A binder for this site on a bacterial response regulatory domain-containing protein faces a mixed chemical problem. Helices and their adjoining loops present aliphatic side chains among charged groups and exposed backbone. Covering the nonpolar surface is generally favorable, but any polar group that loses its water needs a new partner.

The target sequence is: MNVLIVDDALVIRKNLTKFFNNLGHKVLSEAKNGAEAVVLCKTINEKIDLITMDITMPEMDGIEATKLIKEILPDVNIIMITSHGQEELVSESLKVGAKNFVLKPITEEKLEHVIGTLYKEYAKEEDEELIDEA

The starting antibody Fv is: VH: EVQLLESGGGLVQPGGSLRLSCAASGFTLSDKFMAWVRQAPGKGLEWVSLLNGNRGQRYYADSVKGRFTISRDNSKNTLFLQMNRLRVEDTAVYFCVRVDTKLQGVFELWGRGTLVTVSS VL: DIQMTQSPSTLSASVGDRVTMTCRASQTITNLLAWYQQKPGKAPKLLIYQASKLQSGIPSRFSGSGSGTEFTLTISSLQPDDVATYYCQQYLLFWTFGLGTKVEIK

Predicted structure:
């Protein structure tokens, strides 16, 4: 998958890049706030399949960014990166179009699990279509 | 010399169709973000459509969705706007625009425009 | 949908005057605002991007300021060549222009 990483902390962006590369995914670019993420969604020449989105960031937070990005790229998968105690914000993010979330601290295993959930959702839809044919 | 030259404007009846062309010179259009912007006589500017470089993603203003189609022919280095089911309110000068992605999406290079008049 | 409101719609001033016009966004656009100059019968020309950054080749008497929802274009000393209509444009979510401010010499 082609991935966009959005987080204001450089260390977190570097860790996520490492994890995605280890899992066989391509990191197209990084953004340090929500507004940069929105701009990249409009200006990157490559298809973006997945965005990891931190909730709390300067300039524009992840909830507002998620809302705007879903208007530009309705089919993109957005996974929120959350901290303990952000349950209300996670709920709000899902309402505006986020697909799922990952709780900090972020690990390669947590990322692999959440990505695997996306593939399981796709496979479930295909099984429903095959049942209807039969 | 880097230039954009629009053509294909003219007088058309409501419900009619026109195809606008924009010839690019001095640069290769195929990987550029290109847009159409219009200006009704004596009025302000309105973004109409955008074609995203190599991805080929197309965006439209709500006022033209389903009626207008942006496209390009890379062999001719030319951008197009197919306008169908034209309305009187589509009357405007139509500008071809190159979008500067390094400057985060500003409209940096403009053609001279071509006039489209929709009237009975 | 982000609305842009410009004021005043028309502004008359004398050569040498400091001229200020404003642009308001219906929601925050951070600094993703551009200013364009348009003379009659001509295409618009980019003056300012990212709210305050001067485009190459634009005279230094032009300046922009603001962020969030409130933005200002200033001409420090109005010249005859500055007679034009000025448009602001947000480019955070798609592209929306203000209705313009027409600048005239008294």
């Amino acid at each position: 998958m082609n991935v966009l990483i959005v987080d204001d902390a450089l260390v977190i962006r570097k860790n996520l890049t490492k994890f995605f590369n280890n899992l066989g995914h391509k990191v197209l670019s990084e953004a340090k706030n929500g507004a940069e993420a929105v701009v990249l969604c409009k200006t990157i020449n490559e298809k973006i399949d997945l965005i990891t989105m931190d909730i709390t960031m300067p300039e524009m937070d992840g909830i507002e960014a998620t809302k705007l990005i879903k208007e530009i790229l309705p089919d993109v998968n957005i996974i929120m990166i959350t901290s303990h105690g952000q349950e209300e914000l996670v709920s709000e993010s899902l309402k505006v179009g986020a697909k799922n979330f990952v709780l900090k601290p972020i690990t390669e295993e947590k990322l692999e699990h959440v990505i695997g959930t996306l593939y399981k959702e796709y496979a479930k839809e295909e099984d429903e279509e095959l049942i209807d044919e039969a | 010399e880097v230039q954009l030259l629009e053509s294909g404007g003219g007088l058309v009846q409501p419900g009619g169709s026109l195809r606008l062309s924009c010839a690019a010179s001095g640069f290769t259009l195929s990987d550029k973000f290109m847009a159409w912007v219009r200006q009704a006589p004596g009025k302000g500017l309105e973004w109409v459509s955008l074609l995203n470089g190599n991805r080929g993603q197309r965006y439209y203003a709500d006022s033209v969705k389903g009626r207008f189609t942006i496209s390009r022919d890379n062999s001719k280095n030319t951008l197009f706007l197919q306008m169908n089911r034209l309305r009187v309110e589509d009357t405007a000068v139509y500008f071809c625009v190159r979008v500067d992605t390094k400057l985060q999406g500003v409209f940096e290079l403009w053609g001279r425009g071509t006039l489209v008049t929709v009237s009975s | 949908d982000i609305q842009m409101t410009q004021s005043p719609s028309t502004l008359s001033a004398s050569v040498g005057d400091r001229v200020t016009m404003t642009c308001r966004a219906s929601q925050t656009i951070t600094n993703l605002l551009a200013w364009y100059q348009q003379k009659p019968g001509k295409a618009p020309k980019l003056l300012i991007y990212q709210a305050s950054k001067l485009q190459s080749g634009i005279p230094s008497r032009f300046s922009g300021s603001g962020s969030g929802t409130e933005f200002t274009l200033t001409i420090s000393s109005l010249q005859p060549d500055d007679v034009a209509t000025y448009y602001c444009q947000q480019y955070l979510l798609f592209w929306t222009f203000g209705l313009g401010t027409k600048v005239e010499i008294k």

Numbering runs sequentially along each chain; antibody residues are marked VH or VL, and unmarked residues belong to the target. All structures are computed, and their consequences for binding are predictions that no experiment has checked.

Initially, VL Leu92 and Leu93 of CDR-L3 cover a largely nonpolar patch formed by Ala35, Val38, Met60, Leu68, Glu71 and Ile72, while the CDR-L3 backbone hydrogen-bonds to Lys42. VH mainly meets the stretch from Cys41 to Lys47. Each round modifies the reference, meaning the best design so far, and is judged against it. Substitutions carry forward only when they improve on it.

Round 1 makes VL T30Y, and the modelled interface deteriorates sharply. The threonine, in CDR-L1, rests against Ala35, whereas with tyrosine the antibody cannot be placed reliably on the target. The ring may be too large for this spot, although there is no dependable structure to confirm it.

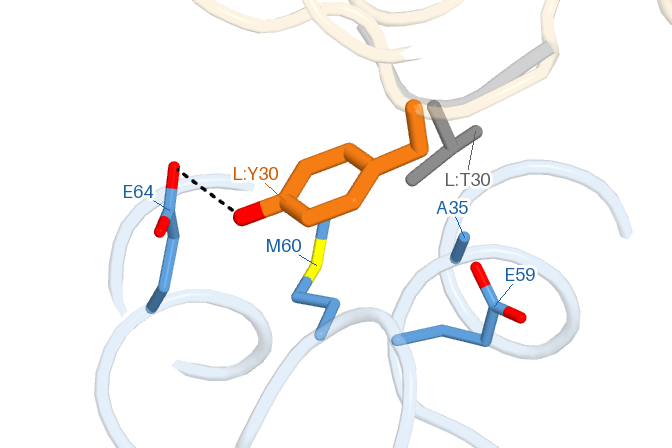
VL T30Y near Ala35, Glu59, Met60 and Glu64, with the old side chain gray, the new one orange and target residues blue. The close-ups each come from a single predicted structure, whose polar contacts are dashed; the text follows the consensus of the predictions, so the two can differ.

In round 2, VH T101N is predicted to be severely damaging. This CDR-H3 threonine lies against Thr43, and the asparagine variant has no well-defined binding mode. Exchanging a branched, methyl-bearing side chain for a more polar amide plausibly spoils a small, close fit.

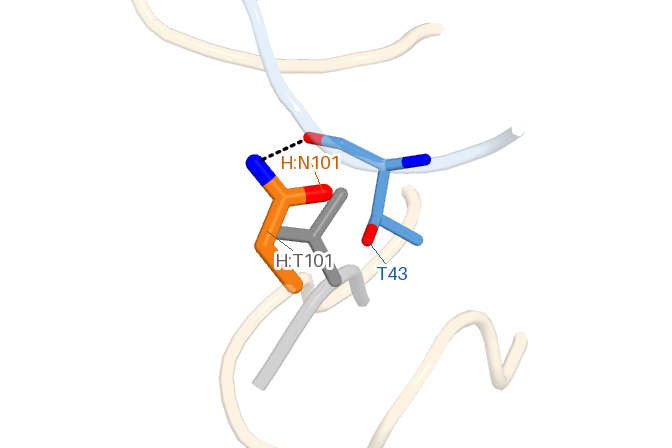
VH T101N beside Thr43.

Round 3 tries VH F33Y, with a large deterioration in the model. The CDR-H1 phenylalanine contacts Lys42, Thr43 and Asn45, yet adding just a hydroxyl leaves the arrangement of the complex uncertain. The extra length or the cost of burying a polar group could be responsible.

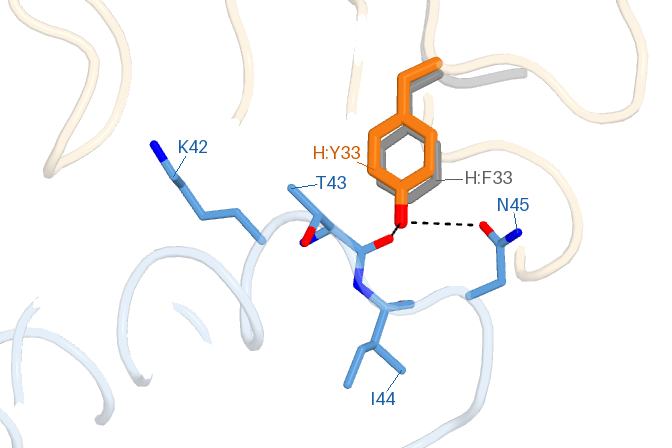
VH F33Y with Lys42, Thr43, Ile44 and Asn45.

Round 4 combines VH F33L/VL L93F, and the modelled interface improves. VH Leu33 keeps only the contact with Thr43, while VL Phe93 presents a broader surface to the same Leu68, Glu71 and Ile72 that leucine touched. Elsewhere, VH Asn52 gains hydrogen bonds to the backbone of Lys42 and Ile44, and VL Thr30 reaches Glu59. In exchange, VH Asn54 loses its bond to Asn45, VL Leu32 leaves Val39, and VL Leu92 leaves Leu68. A smaller residue at VH 33 may let CDR-H2 settle differently, but either substitution could supply the benefit. Both enter the reference.

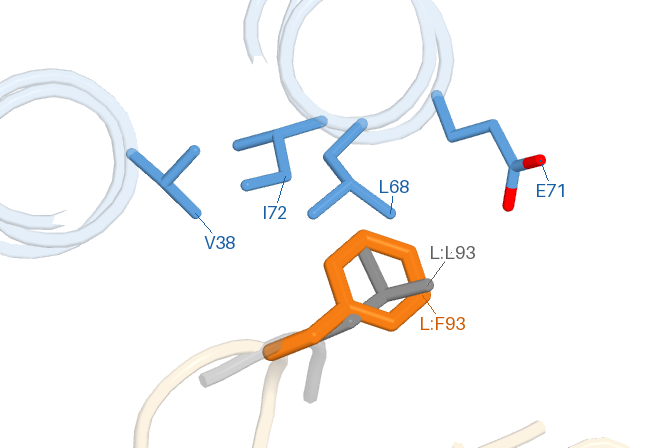
VL L93F among Val38, Leu68, Glu71 and Ile72.

VH Y59F, in round 5, is predicted to be advantageous. The CDR-H2 tyrosine touches Ile72 and hydrogen-bonds to its backbone; phenylalanine gives up that bond and lies against both Ile72 and Lys42. VL Trp95 also meets Lys42, although VH Arg55 loses its links to Ile44 and Lys47, and VH Thr101 eases away from Thr43. Aromatic packing around the lysine's hydrocarbon stem may outweigh these losses, since a hydrogen bond adds little when water serves equally well. The substitution is kept.

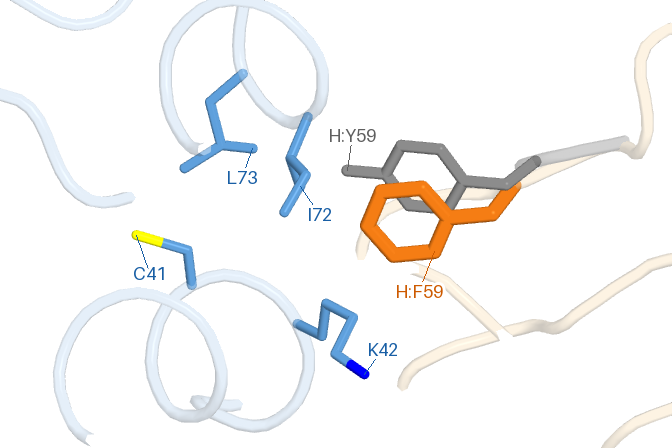
VH Y59F with Cys41, Lys42, Ile72 and Leu73.

Round 6 introduces VH N52K/Q104E, and the modelled interface deteriorates greatly. Where asparagine bonds to the backbone of Lys42 and Ile44, lysine bonds to that of Cys41 and Ile44 and leans on Lys42 and Ile44. VH Asp31 and Thr101 regain contacts, but VH Phe59 parts from Lys42. In CDR-H3, the glutamate touches Val39 just as glutamine does. A charge against that nonpolar side chain could be costly, though the contacts alone do not explain so large a setback.

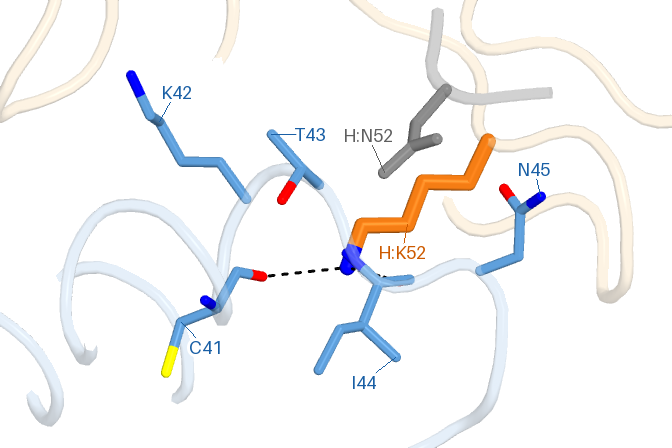
VH N52K alongside the target segment from Cys41 to Asn45.

For round 7, VH L33I/Q104E is predicted to be damaging. Isoleucine preserves the contact with Thr43, which VH Asn52 now also touches. The glutamate, however, no longer rests on Val39 and sits close to Glu36. Repulsion between the carboxylates is a reasonable explanation, although the altered branching at VH 33 may contribute.

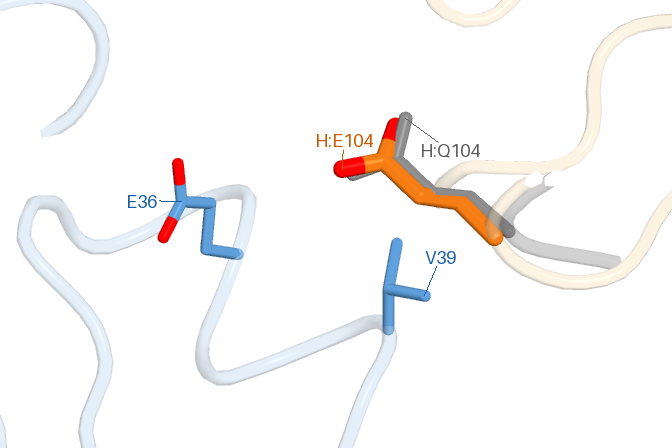
VH Q104E near Glu36 and Val39.

With VL L92T/F93M in round 8, the modelled interface deteriorates severely. In the reference, VL Leu92 covers Ala35, Val38 and Met60, and VL Phe93 covers Leu68, Glu71 and Ile72. The variant yields no trustworthy complex. A shorter, polar threonine beside a flexible methionine probably covers this patch poorly, but their effects cannot be separated.

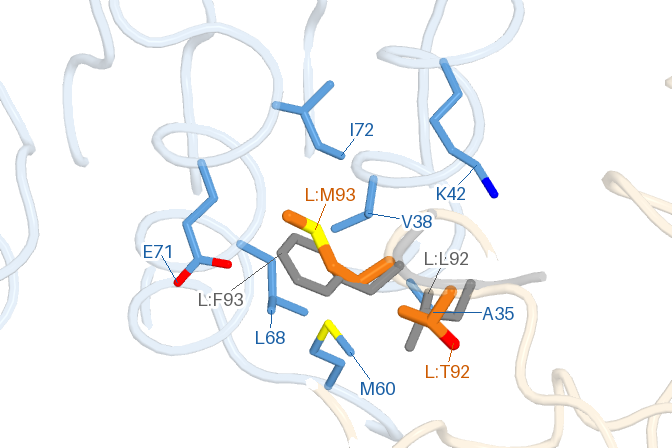
VL L92T/F93M with Ala35, Val38, Lys42, Met60, Leu68, Glu71 and Ile72.

Round 9 pairs VH T101F/VL F94L, a combination predicted to be highly damaging. The new VH phenylalanine packs against Thr43, which the threonine only grazes. VL Leu94 retains the backbone hydrogen bond to Lys42 but loses the ring's contact with Ile72. Uncovering Ile72, crowding CDR-H3, or both may account for the result.

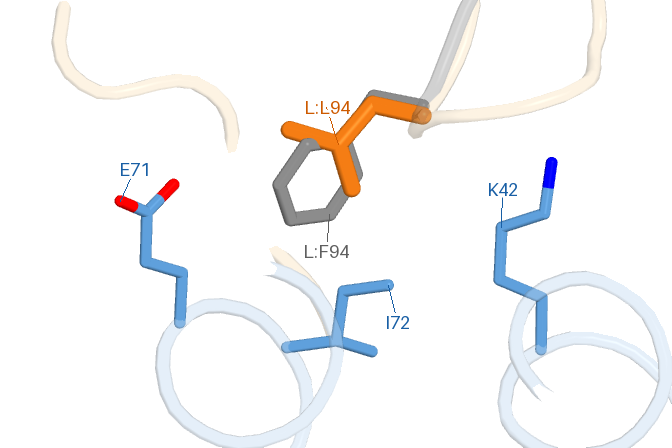
VL F94L beside Lys42, Glu71 and Ile72.

Round 10 makes VH L29F/N52K, and the modelled interface improves. The lysine again bonds to the backbone of Cys41 and Ile44, now lying along Lys42, Thr43 and Ile44. Its ammonium group suits the carbonyls typically exposed where a helix ends. VH Asp31 gains a backbone hydrogen bond to Asn45, and VH Gln57 bonds to the backbone of Ile72. Neither residue at VH 29 contacts the target consistently, so any effect there is presumably indirect. The contrast with round 6 suggests that VH Q104E is harmful, that VH L29F is helpful, or both. The pair joins the reference.

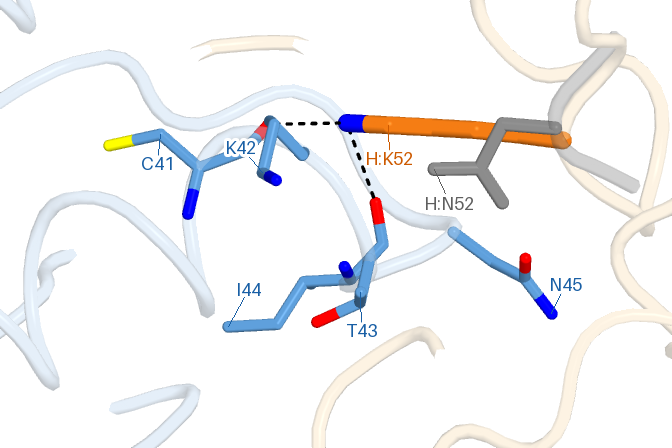
VH N52K with Cys41, Lys42, Thr43, Ile44 and Asn45.

In round 11, VH L33Y/L50N is predicted to do substantial damage. Leucine at VH 33 touches only Thr43, whereas tyrosine contacts Thr43 and Asn45 and bonds to their backbone. VH Asn54 replaces VH Asp31 as a partner for Asn45. These apparent gains do not explain the outcome. Tyrosine here also fares badly in round 3, and asparagine at VH 50, a position without persistent target contact, may disturb the antibody's own packing.

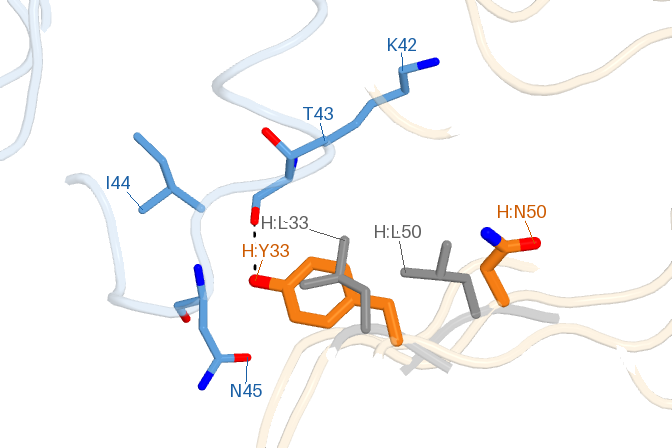
VH L33Y/L50N and the target segment from Lys42 to Asn45.

Round 12 tests VH D31E/VL L92I, and the modelled interface deteriorates. Both positions keep their backbone hydrogen bonds, to Asn45 and Lys42 respectively. VL Ile92 still touches Ala35 but loses Val38 and Met60. Isoleucine branches closer to the backbone than leucine, so shape is the likely problem, although the longer acid in VH is not ruled out.

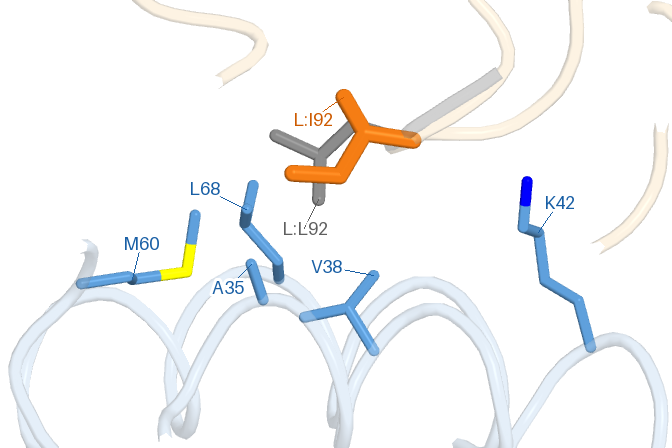
VL L92I among Ala35, Val38, Lys42, Met60 and Leu68.

VH K52H/Q104D, in round 13, is predicted to be damaging. Histidine bonds to the Lys42 backbone and touches Thr43, lacking the lysine's reach to Cys41 and Ile44. VH Arg55 takes over those backbone partners and VH Asn54 bonds to Asn45, but VH Gln57 lets go of Ile72. The aspartate stays against Val39. Losing the lysine's fit or again placing an acid at VH 104 could explain the decline.

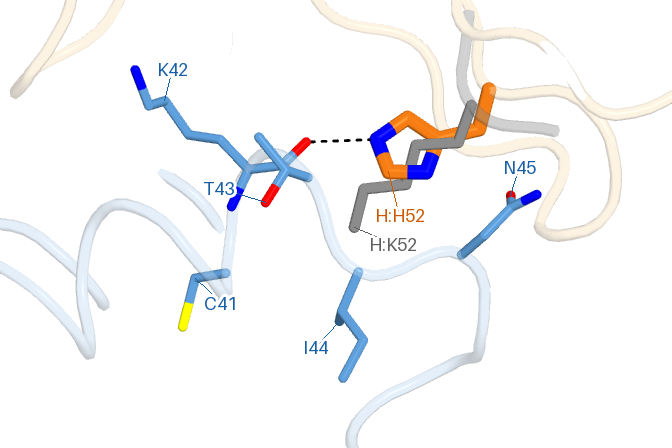
VH K52H beside target residues Cys41 through Asn45.

Round 14 brings VH G53Q/VL L92W, and the modelled interface deteriorates steeply. In the reference, the glycine forms a backbone hydrogen bond to Asn45 and the leucine fits against Ala35, Val38 and Met60. With both enlarged, no reliable docking emerges. Glutamine may restrict the CDR-H2 backbone, and tryptophan may overfill the leucine's space.

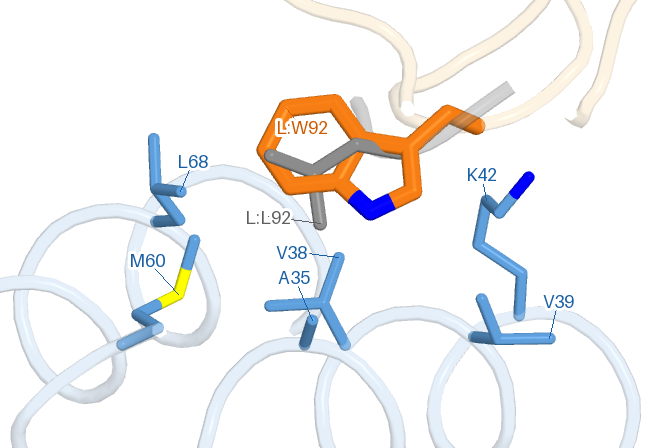
VL L92W with Ala35, Val38, Val39, Lys42, Met60 and Leu68.

In round 15, VH L33W/L50F is predicted to be strongly damaging. VH Leu33 meets Thr43 and VH Leu50 has no lasting target contact; with aromatic replacements, the position of the antibody becomes uncertain. Crowding near CDR-H2 is plausible, though it cannot be assigned to either ring.

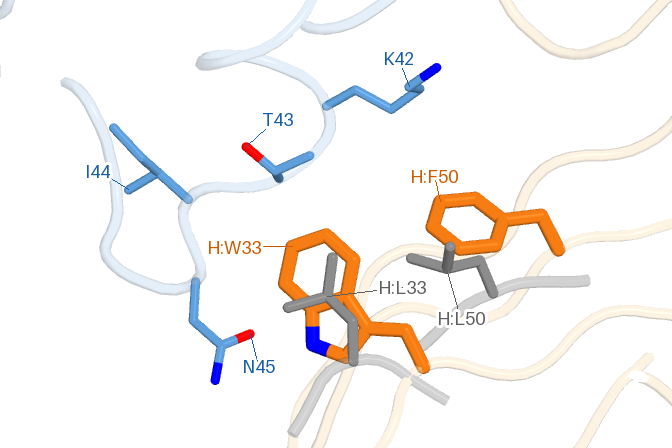
VH L33W/L50F with Lys42, Thr43, Ile44 and Asn45.

The best design overall comes from round 10. It carries VH L29F/F33L/N52K/Y59F and VL L93F, and its interface is confidently modelled and predicted to be far better than the starting one.

Its sequence is: VH: EVQLLESGGGLVQPGGSLRLSCAASGFTFSDKLMAWVRQAPGKGLEWVSLLKGNRGQRFYADSVKGRFTISRDNSKNTLFLQMNRLRVEDTAVYFCVRVDTKLQGVFELWGRGTLVTVSS VL: DIQMTQSPSTLSASVGDRVTMTCRASQTITNLLAWYQQKPGKAPKLLIYQASKLQSGIPSRFSGSGSGTEFTLTISSLQPDDVATYYCQQYLFFWTFGLGTKVEIK

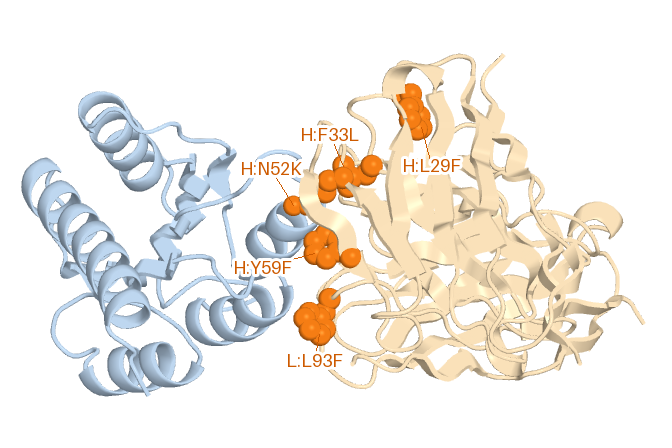
The final complex, with the target pale blue, the binder pale orange and side chains that differ from the start as orange spheres.

For this target, the predictions favor a shaped hydrophobic surface that also hydrogen-bonds to Lys42. CDR-L3 supplies those bonds through its backbone, with leucine at VL 92 against Ala35, Val38 and Met60, and phenylalanines at VL 93 and 94 around Ile72. VH Phe59 and VL Trp95 flank Lys42, and the preference for phenylalanine over tyrosine at VH 59 is the only gain isolated by a single substitution.

Along Cys41 to Asn45, the models favor a long hydrogen-bond donor, lysine, at VH 52 when accompanied by VH Phe29, together with leucine at VH 33 and glycine at VH 53. Small threonines suit VL 30 and VH 101. The predictions argue against tyrosine at VH 33 and, on the weaker evidence of paired substitutions, against tryptophan there, acids at VH 104 near Glu36, and replacement of the leucines at VL 92 and VH 50.